A proline set inside a helix, with alanines, leucines and arginines around it, is the landmark of this site on the target, a DUF302 domain-containing protein from Enterobacterales. The binder is a 91-residue minibinder. All structures and outcomes here are computed, and none has been confirmed by experiment.

Target sequence: MSVMNRAVAGSLMMLACSAVAEGTPGQETRTVESAYAYQETRQRIISTAEQKGVTLFAEFDHARAAREHHLAMPPTTVLVLGNPLAGTPLMLARPALALDLPLRVLIAQDERGKTQVSYHPAESLKRSAGADERQVAALRPLERLIEAAIR

Starting binder: SENYEEAEDALLYLVDLFFEIGARALREHYGDKGAEKLIKSLKKDAEKLKKYIKKEVKRLKGKKSEDDIFWMLFGKMEYFFTEEFKKKYLN

Folding the sequences together gives this model.
């Protein structure tokens, strides 16, 4: 192997690293620490969503699922939240949004015992689904509602 | 900081999307010809709702947060395109 082959391999590695750094659509995560313990955080998010007509489509309680198989993990659940009346017209306008809607909200207790709330921001849908600013703007109020519930 | 223009623009955009869904529902229920006048009426109602939204955002600016305004007006829009829509258009 000549010196030229190592230079080409190095260039390809740099190109691959750049591509990975730029090309990971829809994987940005926003995390906000809750002012409340895990169970109250969960209840506050569900209650405030219901008050605004936001539907809890599903919940994936990972810690409960683990316990059913005799495995232990810290409290961890995913809430699937959305308004089908808003979601339907958005998905008709841009079908690719159906992969990322409704909003999935992670509620997890960290190693300090604090509760963290995480989601993929609507802003990331510009890259992952080609959403435009008006589509993203229609989705942001739910994110702010969730953050407000846990202050 | 508050972005009242973002809330207004989002609501106006959602009205346009709800109009398209309502028009589609009317075509499915009455056929293209049967729905024509009703879609025109729905468009007029959607434009009235957009005027109402613009007026309310202007009136409430500085008095309520951007998000409070959004959820209040979203609720009115939702009621129009569900309950009032059924009563007025799908008897």
């Amino acid at each position: 192997m000549s010196v030229m082959n190592r230079a080409v391999a190095g260039s390809l590695m740099m190109l691959a690293c750049s591509a990975v750094a730029e090309g990971t659509p829809g994987q940005e995560t926003r995390t906000v620490e809750s002012a409340y313990a895990y169970q109250e955080t969960r209840q506050r998010i569900i209650s405030t969503a219901e008050q605004k007509g936001v539907t809890l489509f599903a919940e994936f309680d990972h810690a409960r699922a683990a316990r059913e198989h005799h495995l232990a993990m810290p409290p961890t659940t995913v809430l699937v939240l959305g308004n089908p009346l808003a979601g339907t017209p958005l998905m008709l306008a841009r079908p690719a949004l159906a992969l990322d809607l409704p909003l999935r909200v992670l509620i997890a207790q960290d190693e300090r015992g604090k509760t963290q709330v995480s989601y993929h921001p609507a802003e990331s849908l510009k890259r992952s689904a080609g959403a435009d600013e008006r589509q993203v703007a229609a989705l942001r109020p739910l994110e702010r509602l969730i953050e407000a519930a846990i202050r | 900081s508050e972005n009242y223009e973002e809330a207004e623009d989002a609501l106006l955009y959602l009205v346009d999307l709800f109009f398209e869904i309502g028009a589609r529902a009317l075509r499915e229920h009455y056929g293209d010809k049967g729905a024509e006048k009703l879609i025109k009426s729905l468009k007029k109602d959607a434009e009235k709702l957009k005027k109402y939204i613009k007026k309310e955002v202007k009136r409430l600016k500085g008095k309520k947060s951007e998000d409070d305004i959004f959820w209040m007006l979203f609720g009115k829009m939702e009621y129009f395109f569900t309950e009032e829509f059924k009563k007025k258009y799908l008897n």

That proline is the target's Pro141. Binder helix 3 covers it and reaches across to target Asn83, Leu85 and Ala86. Binder helix 1 runs from the target's Arg134 and Ala137 toward its other proline at this site, Pro89. Every change below is made in the binder and compared with the baseline, meaning the best design up to that point.

## Trial 1: Tyr13Gln

With Tyr13Gln, the design is predicted to bind far worse. Binder Tyr13 lies against target Arg134 and Gln135 and hydrogen bonds to the latter. Glutamine can also form hydrogen bonds, so the broad ring may be what is missed, though the variant cannot be placed reliably on the target.

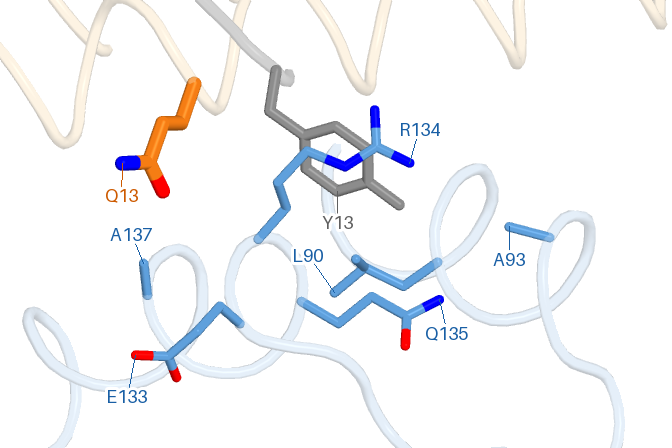
Tyr13Gln near target Arg134 and Gln135, with the old side chain in gray, the new one in orange and target residues in blue. Dashes in these pictures mark polar contacts in a single prediction; the text counts only contacts that most of the models share.

## Trial 2: Ala10Phe/Tyr13Gln/Glu66Gln

Ala10Phe/Tyr13Gln/Glu66Gln sends computed binding sharply down, and the binding mode is uncertain. In the baseline, binder Ala10 sits against target Ala137 and Ala138, while Glu66 forms a salt bridge with target Arg144. Phenylalanine could crowd those alanines, but Tyr13Gln alone already causes a large drop, so the other changes cannot be judged.

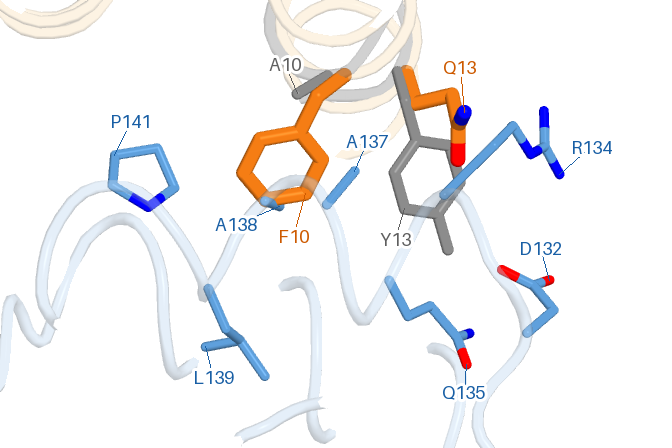
Ala10Phe and Tyr13Gln laid onto the baseline's pose, near target Arg134, Gln135, Ala137 and Ala138.

## Trial 3: Phe70Ile/Trp71Met

The Phe70Ile/Trp71Met variant is expected to be a much weaker binder. Binder Phe70 rests on target Pro141, and Trp71 fills a largely hydrophobic patch of target Lys52, Val54, Pro141, Leu142 and Leu145. Both replacements are nonpolar but smaller, which suggests that size and shape matter here. No dependable model of their contacts emerges.

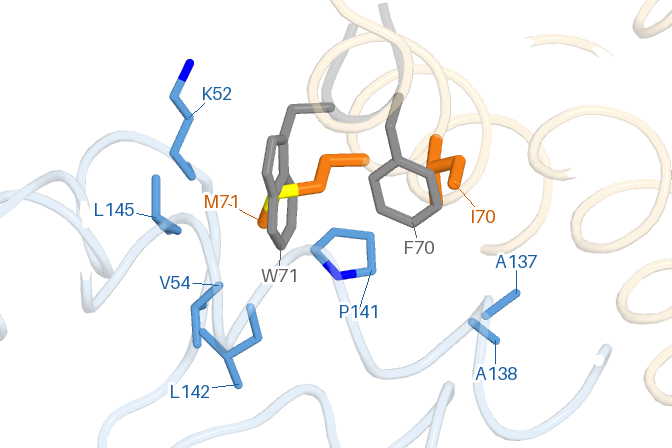
Phe70Ile and Trp71Met with target Lys52, Val54, Pro141, Leu142 and Leu145.

## Trial 4: Glu6Arg/Phe70Leu/Trp71Leu

Computed binding goes down with Glu6Arg/Phe70Leu/Trp71Leu. The same aromatic rings are removed, and binder Glu6, which forms salt bridges with target Arg140 and Arg144 but lies near target Glu133, reverses its charge. The variant's placement is unreliable, so contacts cannot explain why it suffers less than the previous one.

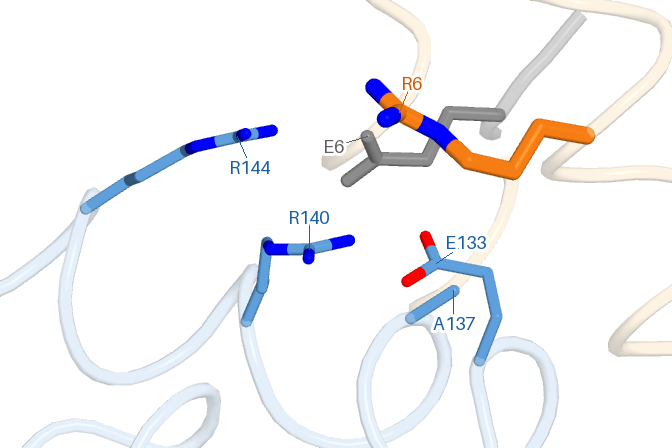
Glu6Arg among target Glu133, Ala137, Arg140 and Arg144.

## Trial 5: Phe70Trp

With Phe70Trp, the design is predicted to bind more tightly. The larger ring keeps target Pro141 and extends to Ala138, probably burying more nonpolar surface. Elsewhere, binder Leu14 and Phe18 pick up target Leu90 and Pro89 respectively, while Glu6 loses its salt bridge to target Arg144. Trp70 joins the baseline.

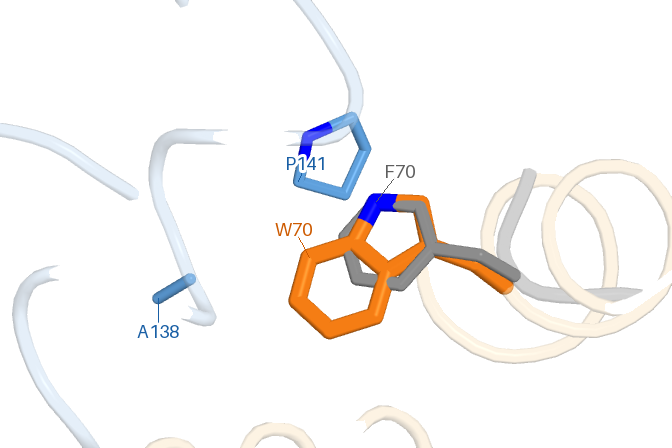
Phe70Trp beside target Ala138 and Pro141.

## Trial 6: Phe18Asn/Glu78Ser

Phe18Asn/Glu78Ser raises computed binding, and both changes are carried forward. Binder Phe18 leans on target Leu85 and Pro89, whereas Asn18 hydrogen bonds to the Leu85 backbone. Binder Ser78 touches that leucine just as the glutamate does, and binder Phe74 now reaches it too. The gain could come from the new hydrogen bond, from removing a charge beside a hydrophobic residue, or both.

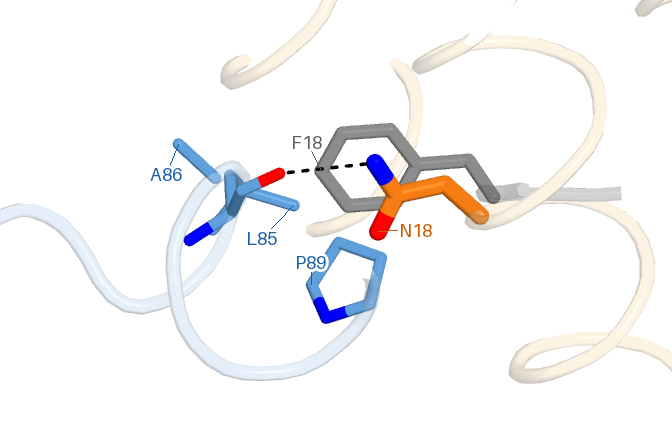
Phe18Asn next to target Leu85, Ala86 and Pro89.

## Trial 7: Phe74Ser

The design carrying Phe74Ser is predicted to bind far more weakly. Binder Phe74 covers target Asn83, Leu85 and Ala86, while serine makes no lasting contact. The hydrogen bond from binder Asn18 also disappears, as does the contact of binder Thr82 with target Leu85. Nonpolar bulk at position 74 seems to seat this whole region.

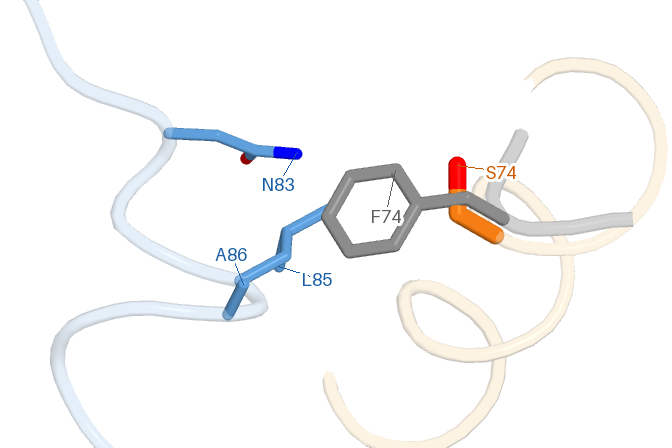
Phe74Ser opposite target Asn83, Leu85 and Ala86.

## Trial 8: Glu6Tyr/Tyr13Gln

A weaker binder is expected from Glu6Tyr/Tyr13Gln. Binder Tyr6 lies against target Glu133 but gives up the salt bridge to Arg140. Binder Gln13 still meets target Arg134 but loses Gln135, hydrogen bond included, and binder Leu14 parts from target Leu90 and Ala138. This agrees with trial 1, although the share due to Tyr6 is unknown.

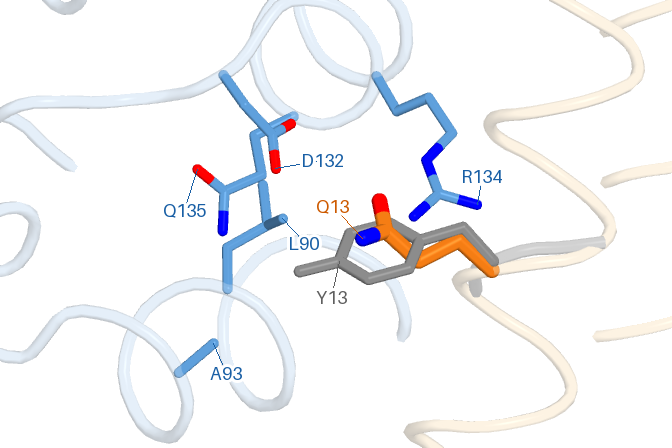
Tyr13Gln with target Leu90, Ala93, Arg134 and Gln135.

## Trial 9: Ile21Val/Phe74Leu

Ile21Val/Phe74Leu leaves computed binding about level, so the baseline stands. Binder Val21 keeps target Thr88 and Pro89 but no longer reaches Leu92. Binder Leu74 only grazes target Asn83. New contacts, from binder Leu17 to target Leu90 and binder Asn18 to target Pro89, may offset these losses. In this pairing at least, position 74 need not be aromatic.

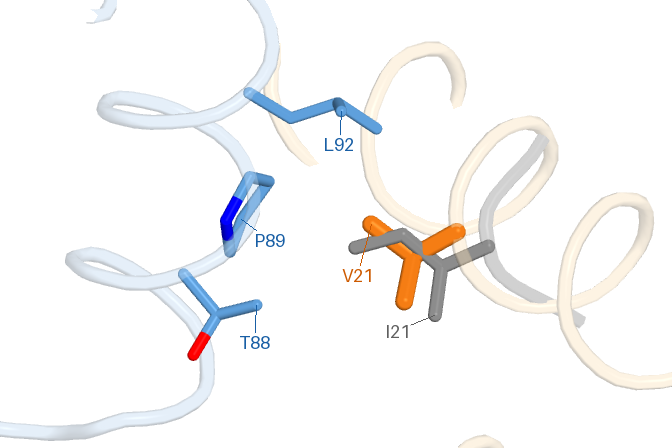
Ile21Val near target Thr88, Pro89 and Leu92.

## Trial 10: Ile21Val/Ala25Tyr/Glu66Gln

The Ile21Val/Ala25Tyr/Glu66Gln variant is predicted to bind better and becomes the baseline. Binder Val21 again lets go of target Leu92, position 25 has no persistent contact before or after, and Gln66 trades a salt bridge with target Arg144 for a glancing touch. These direct contacts do not explain the gain. Binder Leu17 and Asn18 add the same contacts as in trial 9, so valine may let helix 1 settle differently, but no single change can be credited.

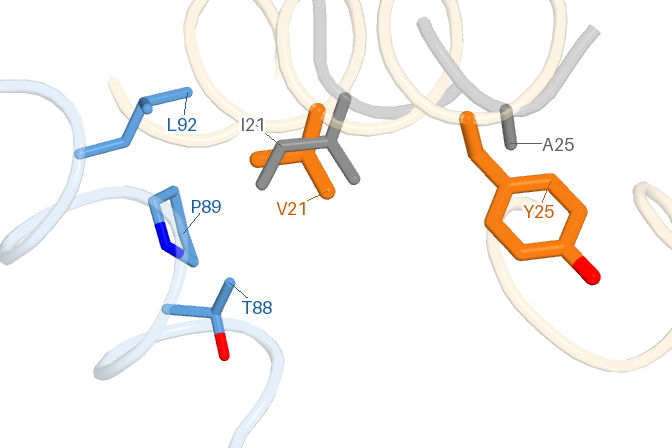
Ile21Val and Ala25Tyr with target Thr88, Pro89 and Leu92.

## Trial 11: Leu14Arg

Computed binding falls steeply with Leu14Arg. Binder Leu14 sits against target Leu90 and Ala138. Arginine hydrogen bonds to the backbone of target Ala86 and Ala138, but it loses Leu90, and the binder's Ala10, Leu17 and Asn18 all shed interactions. Fitting a long, charged side chain into this nonpolar spot probably costs more than the new bonds return.

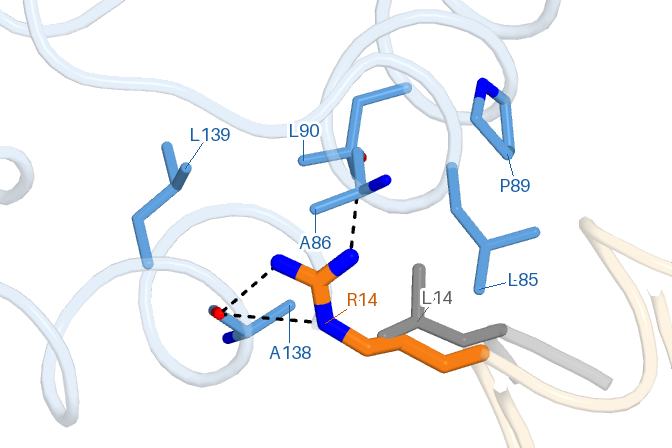
Leu14Arg among target Ala86, Pro89, Leu90 and Ala138.

## Trial 12: Leu17Met/Trp70Leu/Trp71Tyr

Leu17Met/Trp70Leu/Trp71Tyr is expected to give a far weaker binder. Each position covers less of the target: Met17 loses target Leu90 and Ala93, Leu70 loses target Ala138, and Tyr71 loses target Val54, although it hydrogen bonds to the backbone of target Pro141 and Leu142. Thinner hydrophobic packing is the likely cause.

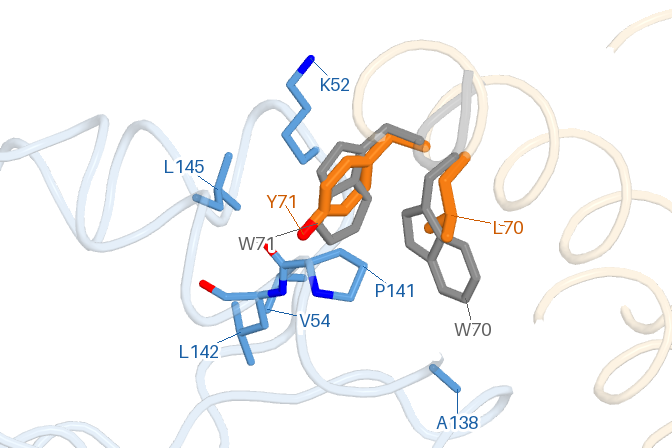
Trp70Leu and Trp71Tyr with target Val54, Ala138, Pro141 and Leu142.

## Trial 13: Trp71Tyr/Ser78Tyr

With Trp71Tyr/Ser78Tyr, the design is predicted to bind worse. Binder Tyr71 again exchanges packing against target Val54 and Leu142 for backbone hydrogen bonds, while Tyr78 keeps target Leu85 and adds Asn83. Polar bonds may be a poor substitute for the tryptophan's surface, though extra bulk at position 78 could also contribute.

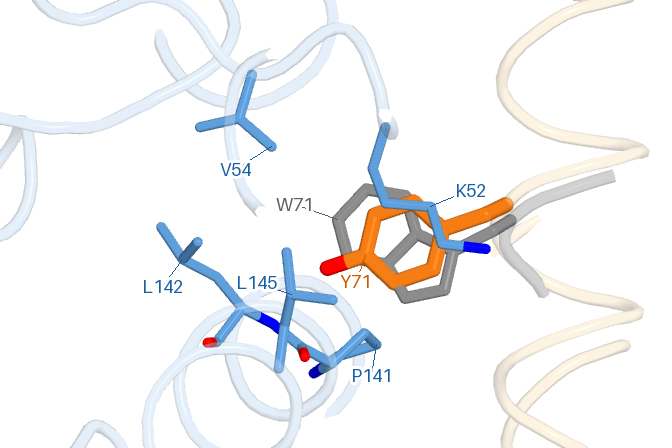
Trp71Tyr amid target Lys52, Val54, Pro141, Leu142 and Leu145.

## Trial 14: Glu6Ile/Leu14Ile/Ser78Asn

Glu6Ile/Leu14Ile/Ser78Asn brings a large drop in computed binding. Binder Ile6 cannot form the salt bridge to target Arg140, and Asn78 only brushes target Asn83 and Leu85. That leucine loses binder Phe74 and gains binder Phe81. Ile14 retains target Leu90 and Ala138, though its branching near the backbone may suit a helix less well. Any of the three could be responsible.

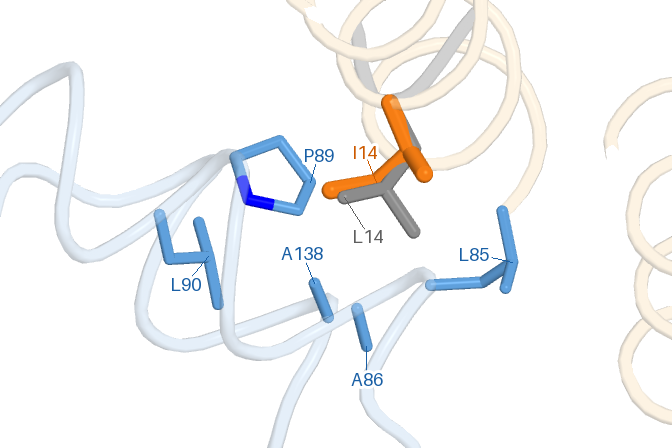
Leu14Ile near target Ala86, Pro89, Leu90 and Ala138.

## Trial 15: Trp70Phe/Phe74Leu/Thr82Val

The Trp70Phe/Phe74Leu/Thr82Val variant is predicted to bind more weakly. Binder Phe70 no longer reaches target Ala138, Leu74 loses target Ala86, and Val82 comes away from target Leu85. A restored salt bridge from binder Glu6 to target Arg144 does not make up the difference. Undoing trial 5 plausibly accounts for part of the decline.

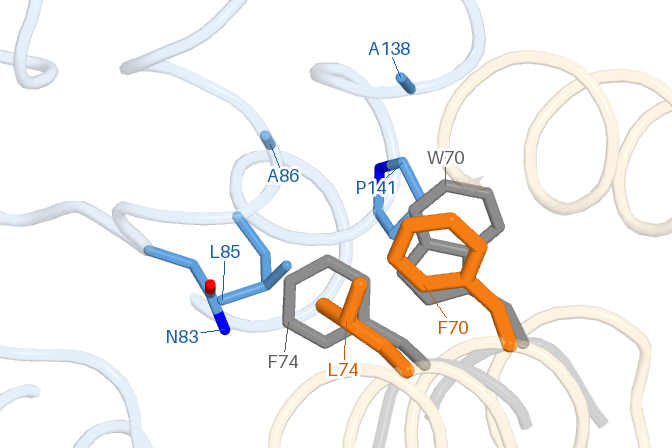
Trp70Phe and Phe74Leu with target Asn83, Leu85, Ala86, Ala138 and Pro141.

## Trial 16: Trp70Leu

Trp70Leu on its own lowers computed binding greatly. Leucine still touches target Pro141 but misses Ala138. On binder helix 1, Glu6 loses target Ala137, and Ala10 loses both target alanines. The tryptophan therefore appears to help position the neighboring helix as well as covering its own patch.

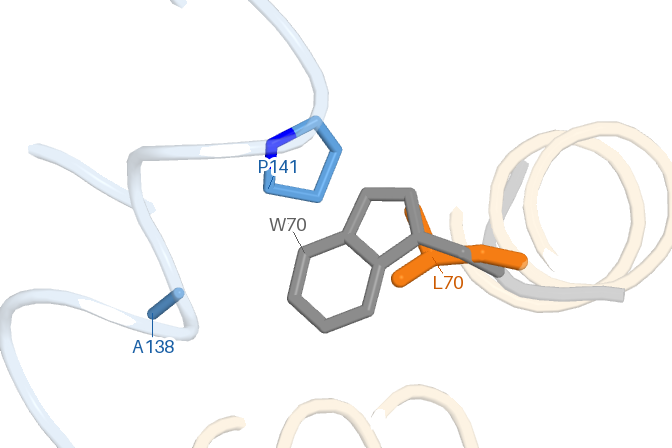
Trp70Leu beside target Ala138 and Pro141.

## Trial 17: Asp67Lys/Ser78Thr

Asp67Lys/Ser78Thr makes for an expected weaker binder. Binder Asp67 lies against target Arg144 in a salt bridge, whereas Lys67 leaves the arginine and only skims target Ala148. Binder Thr78 keeps target Leu85, although binder Phe74 loses it. The charge reversal is the likelier cause, but it is not tested alone.

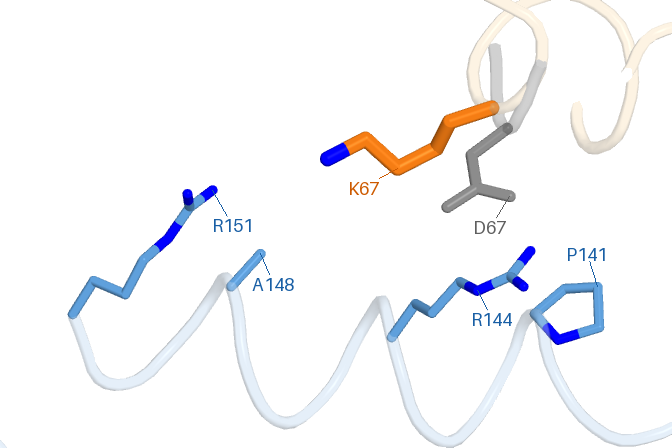
Asp67Lys with target Pro141, Arg144, Ala148 and Arg151.

## What the predictions favor

The best design is the one from trial 10, which carries Phe18Asn/Ile21Val/Ala25Tyr/Glu66Gln/Phe70Trp/Glu78Ser. It is predicted to bind far better than the start, and its interface is modelled with confidence.

Final binder: SENYEEAEDALLYLVDLNFEVGARYLREHYGDKGAEKLIKSLKKDAEKLKKYIKKEVKRLKGKKSQDDIWWMLFGKMSYFFTEEFKKKYLN

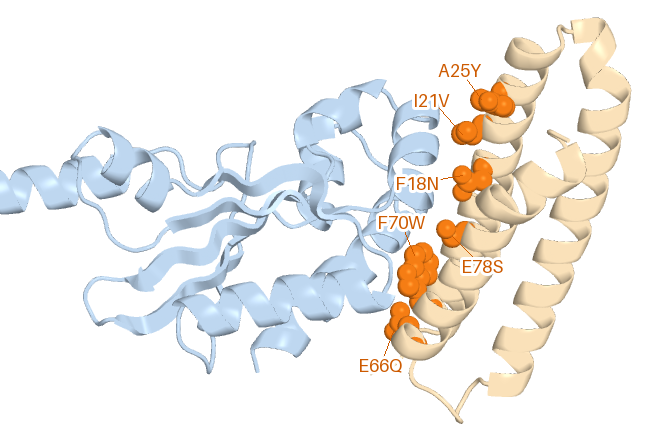
The final complex, with the target in pale blue, the binder in pale orange and side chains that differ from the start as orange spheres.

The predictions favor large aromatic side chains around target Pro141. Tryptophan at binder position 70 has the clearest support, outranking both phenylalanine and leucine in single changes. Binder Trp71 spans the adjoining hydrophobic patch, and every variant without it fares worse, though each carries other changes too. On binder helix 1, the preference is for tyrosine at 13, against target Arg134 and Gln135, and leucine at 14, against target Leu90 and Ala138.

Around target Leu85 and Pro89, the favored binder has a bulky nonpolar residue at 74, along with Leu17, Asn18, Val21 and a small, neutral Ser78. Acidic residues at binder positions 6 and 67 complement target Arg140 and Arg144, while the acid at 66 appears dispensable. Apart from position 74, these preferences rest on combined changes and are less certain.

The predictions argue against shrinking the rings at binder positions 13, 70 and 71, cutting 74 down to serine, putting arginine at 14, or facing the target's arginines with positive charge. In every variant that trades hydrophobic packing at 14 or 71 for backbone hydrogen bonds, computed binding goes down.